Client: The target is the regulatory protein GemA from Clostridiaceae: MMKMNKLSSGQIKKIYASAKELQLDNDLLHTFIFNIVGREHISELTSYEANQVIDELEYKKTGVRKQPYRSNMATDDQIYKIHALERELGWSDNPKRLKGFMRKYCKTDNEKWLTFDKASNLIEALKKVIAREERKVAAQN

The starting nanobody, numbered sequentially, is: EVQLVESGGGLVQTGDSLRLSCAASGSTLSDYLAAWFRQAPGKQRELVARVNVGGSTTYADFAKVRFTISRDTAKQTVYLQMSSLRPEDTAVYYCAVIVRYGGYWGQGTQVTVSS

Predicted structure:
């Protein structure tokens, strides 16, 4: 049976800090956590589950809807951003450009198999390509 | 702003039933968690029951058989149906909700169960 990592002290501190900002006392915080991950006590959370709780608390604070972590796969927002960057690079007319870049950085060319971390890294890599192209254009002028 | 008002408490006898109501006003609630808690004199406040955003319910062990939480979204009201009441159920019962901007508590309603 695979052993899951427990939440860290940093995650505990972040959960309580966010709960305080939302005026959730301990009773309401535990109710909130149960609704998200089905655990009765904060000490029972895995590190993965603690991130789900943190992300939902951030949604409550900011109003920006973020899908709960139900898996480690890329979110719809990440996929949308990847294609926005693809368009900004001018790659939309040849989908092989993005697929080749994905194979290099993520070892997959299928968006359905991107993990959250790989999609995040891909977004940052695409931003760096855009910045390099902008410097190249500026140097030519 | 949300205000919660509990009602339906009172003095009853062992074996009686009561229905507590918790009416929300001030704002239209959507996508909220609701819960009932209770606090007996000299004891810590404890969960009785909760209903999730999706409508599934959870109960404390002492409440699983005898109590039912429900919600009428059209009336913005949360209920606690209590059956087979015992003196140990004597407490102030509190309603709470969690909405986008935080949590809200009602003022509480006293339930007293005599022998």
């Amino acid at each position: 049976m695979m052993k899951m990592n427990k939440l860290s002290s940093g995650q505990i501190k972040k959960i309580y800090a966010s709960a305080k900002e939302l005026q959730l006392d301990n009773d309401l915080l535990h109710t909130f956590i149960f609704n998200i991950v089905g655990r009765e006590h904060i000490s029972e959370l895995t590190s993965y589950e603690a991130n789900q709780v943190i992300d939902e608390l951030e949604y409550k604070k900011t109003g920006v809807r973020k899908q709960p972590y139900r898996s480690n796969m890329a979110t719809d927002d990440q996929i949308y951003k990847i294609h926005a960057l693809e368009r900004e690079l001018g790659w939309s007319d040849n989908p092989k450009r993005l697929k080749g870049f994905m194979r290099k950085y993520c070892k997959t060319d299928n968006e359905k198999w991107l993990t959250f971390d790989k999609a995040s890294n891909l977004i940052e890599a695409l931003k760096k390509v855009i910045a390099r192209e902008e410097r190249k254009v500026a140097a030519q002028n | 702003e949300v205000q919660l008002v509990e009602s339906g408490g009172g003095l009853v006898q062992t074996g009686d039933s009561l229905r507590l109501s918790c009416a929300a006003s001030g704002s239209t609630l959507s996508d909220y968690l609701a819960a009932w808690f209770r606090q007996a004199p000299g004891k810590q406040r404890e969960l009785v029951a909760r209903v999730n955003v999706g409508g599934s319910t959870t109960y404390a062990d002492f409440a699983k058989v005898r109590f039912t939480i429900s919600r009428d979204t059209a009336k913005q009201t949360v209920y606690l149906q209590m059956s087979s009441l015992r003196p140990e159920d004597t407490a102030v019962y509190y309603c709470a909700v969690i909405v986008r901007y935080g949590g809200y508590w009602g003022q509480g309603t006293q339930v007293t169960v005599s022998s």

Consultant: Every structure and outcome here comes from prediction, with no affinity measured.

Client: What does Gly103Leu do in the binder's CDR3?

Consultant: It ranks far worse. Glycine only grazes target Leu22, Gln23, Leu24 and Leu28, and with leucine the nanobody has no reliable placement. There may be little room for a side chain.

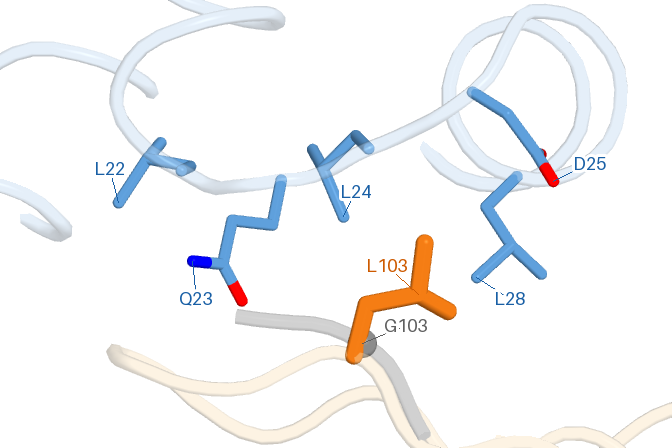
Gly103Leu near target Leu22, Leu24 and Leu28, with the old side chain gray, the new one orange and target residues blue. Dashes in these pictures mark polar contacts in a single prediction; the text follows the consensus of the predictions, so the two can differ.

Client: And Ile98Leu, in the same loop?

Consultant: The calculation strongly disfavors it. Isoleucine rests against target Leu24, Leu28 and Phe32, while leucine leaves the binding mode uncertain. Both are hydrophobic, so the position of the branch probably matters.

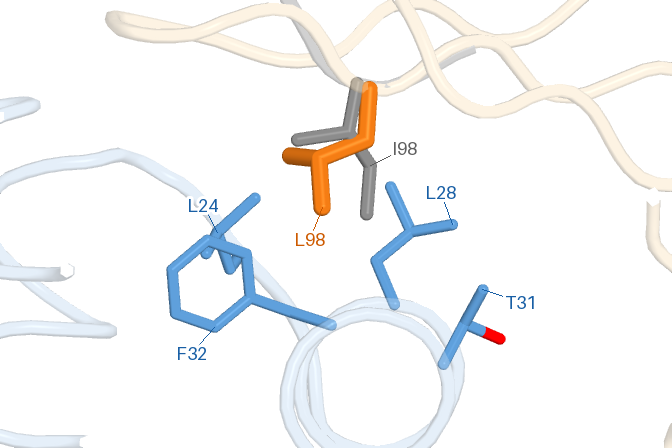
Ile98Leu beside target Leu24, Leu28 and Phe32.

Client: How about Gly102Arg, also in CDR3?

Consultant: It is predicted to bind far worse. Glycine brushes target Leu22 and Leu24, and arginine yields no dependable complex. A long, charged side chain may suit these leucines poorly.

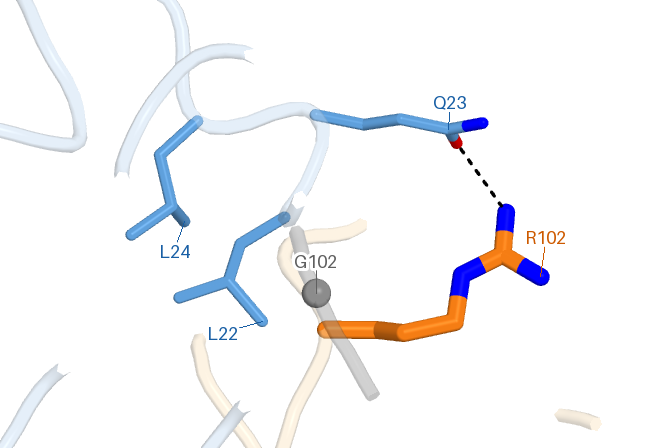
Gly102Arg near target Leu22, Gln23 and Leu24.

Client: What happens with Arg50Gly in CDR2?

Consultant: That ranks worse. Arginine lies against target Thr31 and Phe34 and forms a salt bridge with Glu40. Glycine offers no side chain in their place, and its complex is uncertain.

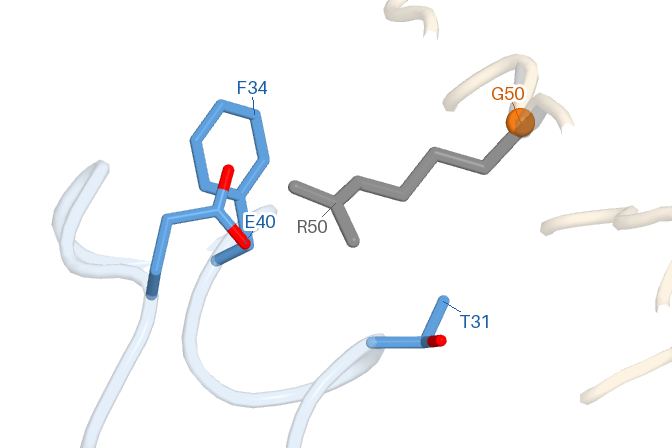
Arg50Gly by target Thr31, Phe34 and Glu40.

Client: What about Gly103Ser?

Consultant: It is computed to be very unfavorable. Glycine's light contact around target Leu24 gives way to an unsettled pose. Since even serine is costly, the loop may need a backbone shape that glycine adopts most easily.

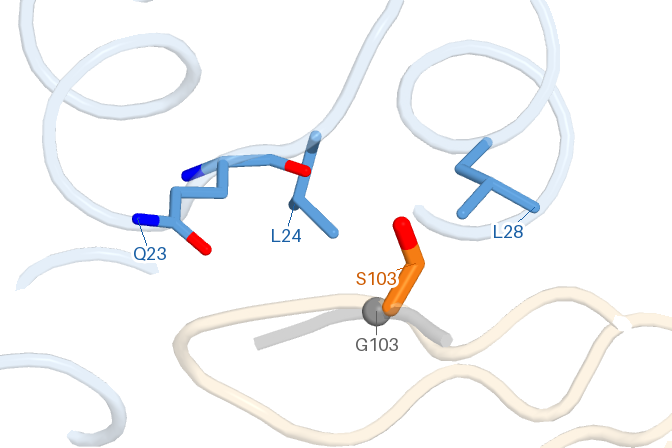
Gly103Ser near target Gln23, Leu24 and Leu28.

Client: How does Leu33Phe fare in CDR1?

Consultant: The calculation disfavors it. Leucine fits against target Phe32 and Asn35, whereas phenylalanine gives no trustworthy arrangement. A rigid ring may be too bulky against this helix.

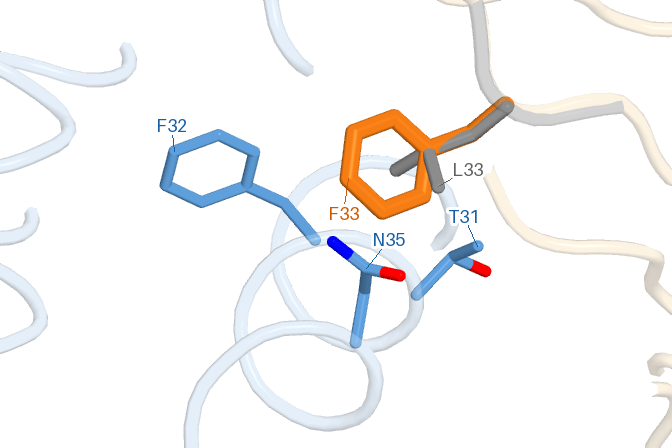
Leu33Phe facing target Thr31, Phe32 and Asn35.

Client: And Asn52Tyr in CDR2?

Consultant: Predicted binding is worse. Asparagine touches and hydrogen-bonds to target Asn35, and with tyrosine the docking becomes doubtful. The site may prefer a compact polar group.

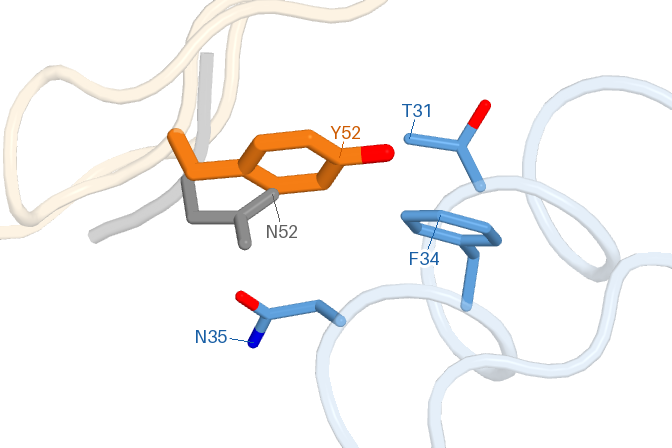
Asn52Tyr near target Thr31, Phe34 and Asn35.

Client: What does Gly103Gln give?

Consultant: A far worse rank. Where glycine skims target Leu24 and its neighbors, glutamine produces no convincing fit. Hydrophobic, small and longer polar replacements all fare badly, suggesting a need for glycine itself.

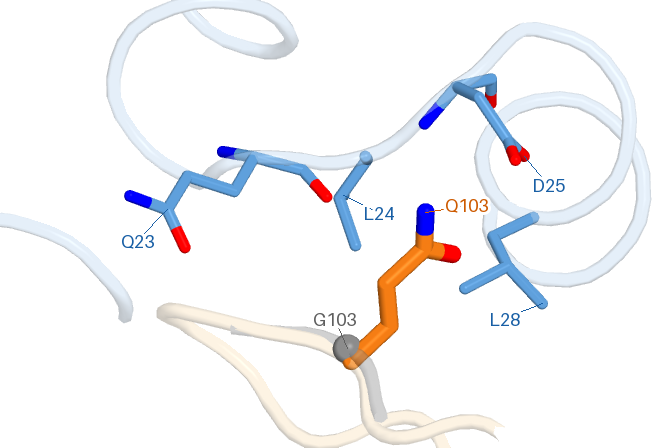
Gly103Gln near target Gln23, Leu24, Asp25 and Leu28.

Client: How about Arg50Lys?

Consultant: It is strongly disfavored. Lysine keeps the charge, yet no reliable pose reproduces arginine's contacts with target Thr31, Phe34 and Glu40. Positive charge alone appears insufficient.

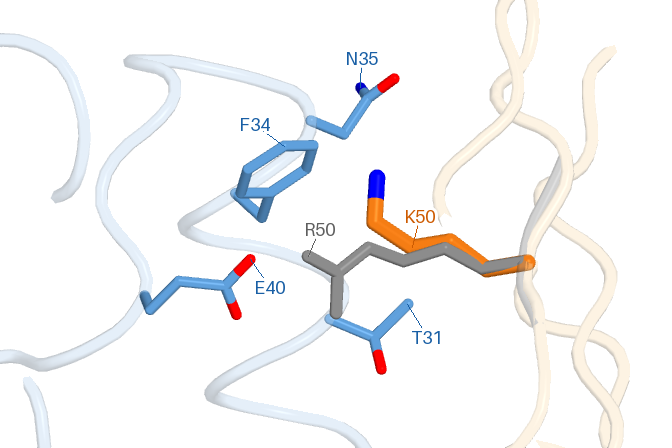
Arg50Lys by target Thr31, Phe34 and Glu40.

Client: What happens with Gly54Tyr in CDR2?

Consultant: It ranks better and becomes the template. Neither residue holds a steady target contact, although the backbone of binder Val99 gains a hydrogen bond to target Lys60. The effect may be indirect, as the local contacts don't explain it.

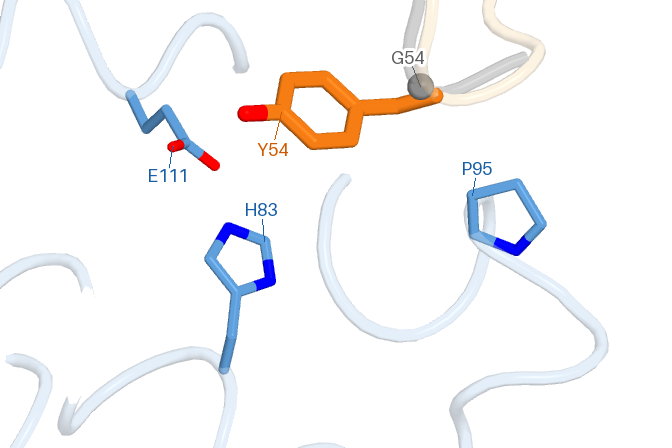
Gly54Tyr with target His83, Pro95 and Glu111.

Client: And Ala96Tyr, at the base of CDR3?

Consultant: It is predicted to bind far worse than the template. Alanine sits against target Leu28, and tyrosine leaves the pose unresolved. That space probably holds a methyl group but not a ring.

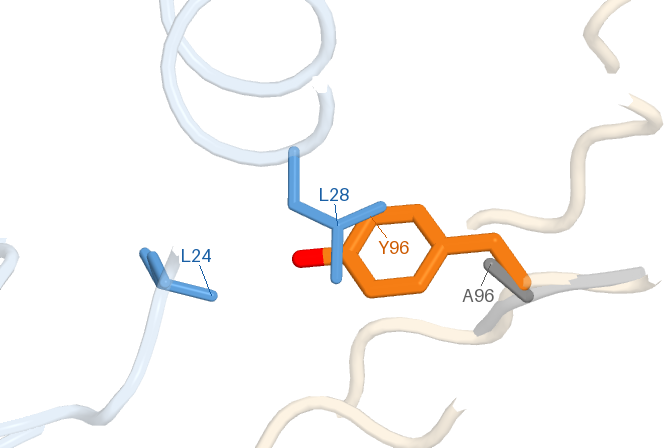
Ala96Tyr beside target Leu24 and Leu28.

Client: What does Thr58Phe do in CDR2?

Consultant: It is computed to be unfavorable. Both residues touch target Phe34, but the pose shifts. Binder Leu33 loses target Phe32, and binder Arg50 loses its salt bridge to Glu40. Accommodating the ring seems to disturb other contacts.

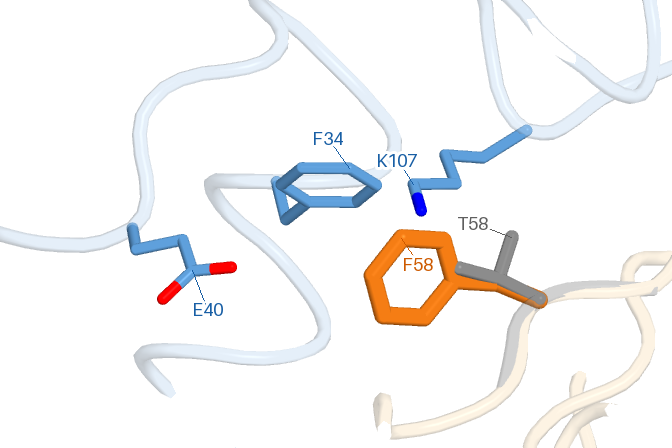
Thr58Phe with target Phe34, Glu40 and Lys107.

Client: How does Asn52Asp compare?

Consultant: It ranks about the same, so the template stays. The hydrogen bond to target Asn35 fades to a glancing contact. That bond looks dispensable, so tyrosine's earlier penalty may reflect its size.

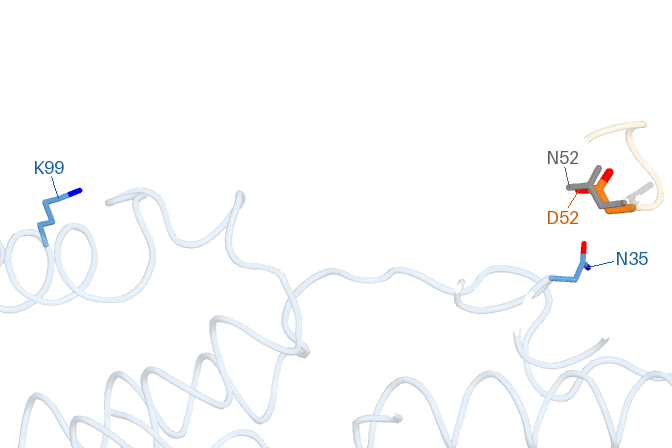
Asn52Asp with target Asn35 and Lys99.

Client: What about Arg50Ser?

Consultant: The calculation favors it, and it joins Tyr54 in the template. Serine trades arginine's contacts with target Thr31, Phe34 and Glu40 for a hydrogen bond to Asn35. The backbone of binder Asp31 now bonds to target Lys60 in place of Val99's. Binder Phe37 gains target Leu28, while binder Leu33 loses Phe32.

The salt bridge is evidently optional. A short hydroxyl side chain may suit Asn35 as glycine and lysine cannot, though those edits were made without Tyr54.

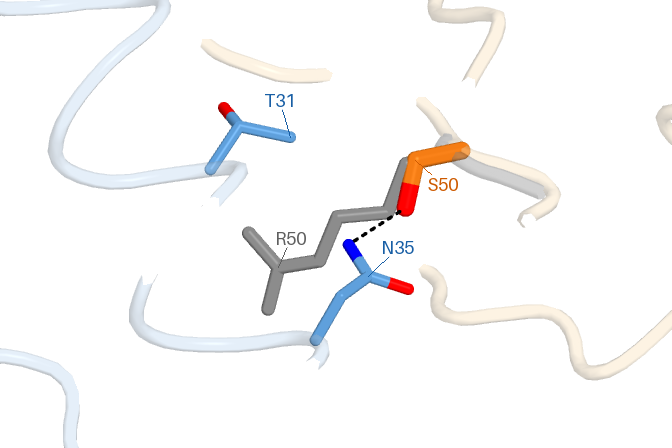
Arg50Ser beside target Thr31 and Asn35.

Client: And Arg100Trp in CDR3?

Consultant: That ranks worse. Arginine lies against target Gly63, whereas tryptophan meets target Lys81 and Lys127 instead. Why the exchange is unfavorable is unclear from the contacts.

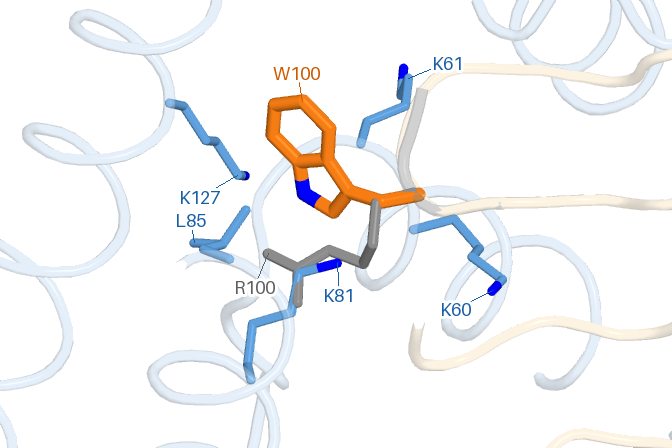
Arg100Trp with target Lys60, Lys81 and Lys127.

Client: How does Ser56Val fare in CDR2?

Consultant: It is predicted to bind better and is carried forward. Serine scarcely reaches target Asn35. Valine bonds to it through the backbone and nestles against target Ser71, Met73 and Thr75, a loop that plausibly welcomes a compact nonpolar group. Binder Asp31 adds packing and a hydrogen bond with target Tyr59, and binder Leu33 regains Phe32. A backbone bond between binder Gly103 and target Leu22 is lost.

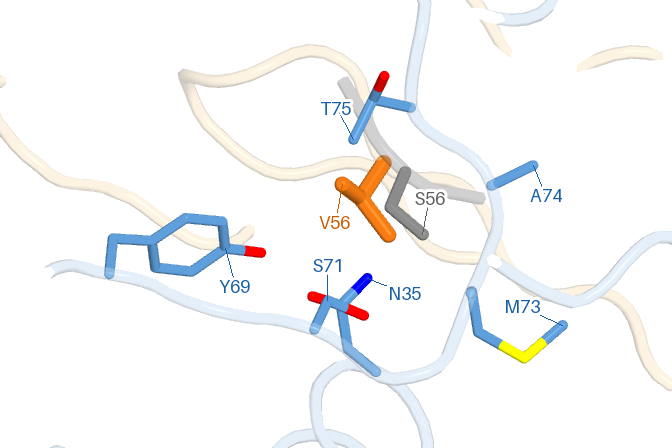
Ser56Val among target Asn35, Ser71, Met73 and Thr75.

Client: What happens with Ile98Glu?

Consultant: It is disfavored, and the template stands. Glutamate keeps the contacts with target Leu24, Leu28 and Phe32 and adds a salt bridge to Lys60. Binder Val99 and Arg100 also bond to that lysine, and binder Asn52 settles against target Asn35. However, binder Asp31 loses its hold on target Tyr59 and Lys60. Those losses, plus a charge in a hydrophobic patch, may outweigh the gains.

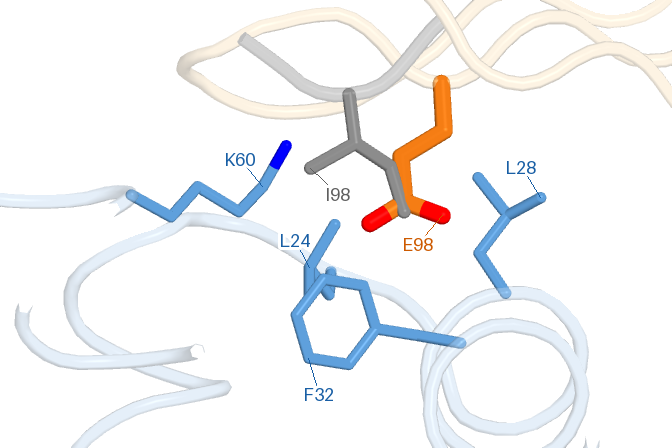
Ile98Glu among target Leu24, Leu28, Phe32 and Lys60.

Client: Which design is best overall?

Consultant: The one combining Gly54Tyr, Arg50Ser and Ser56Val. It ranks far better than the start, with a moderately confident predicted interface: EVQLVESGGGLVQTGDSLRLSCAASGSTLSDYLAAWFRQAPGKQRELVASVNVYGVTTYADFAKVRFTISRDTAKQTVYLQMSSLRPEDTAVYYCAVIVRYGGYWGQGTQVTVSS

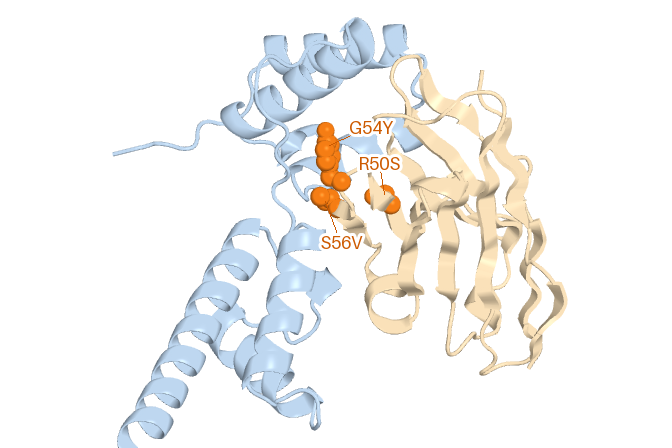
The final complex, with the target pale blue, the binder pale orange and side chains that differ from the start as orange spheres.

Client: What does this target want from a binder?

Consultant: The predictions favor close-fitting hydrophobic side chains on the target's Leu24, Leu28 and Phe32 patch, supplied by binder Ile98, Leu33, Phe37 and Trp105. Beside it, binder Arg45 pairs with target Asp25 and Asp27, though the framework positions are untested.

Around target Asn35, they favor compact polar residues: serine at binder position 50, and asparagine or aspartate at 52. Binder Val56 covers the target's Met73 loop, and Tyr54 reaches target Tyr69 in the final model. Binder Asp31 and Arg100 hold the region from target Tyr59 to Gly63.

They favor keeping binder Gly102, Gly103, Ala96 and Ile98, where even the swap to leucine is costly. They disfavor the aromatic rings tried at binder positions 33, 52, 58, 96 and 100, and a negative charge at 98, even when it makes a salt bridge.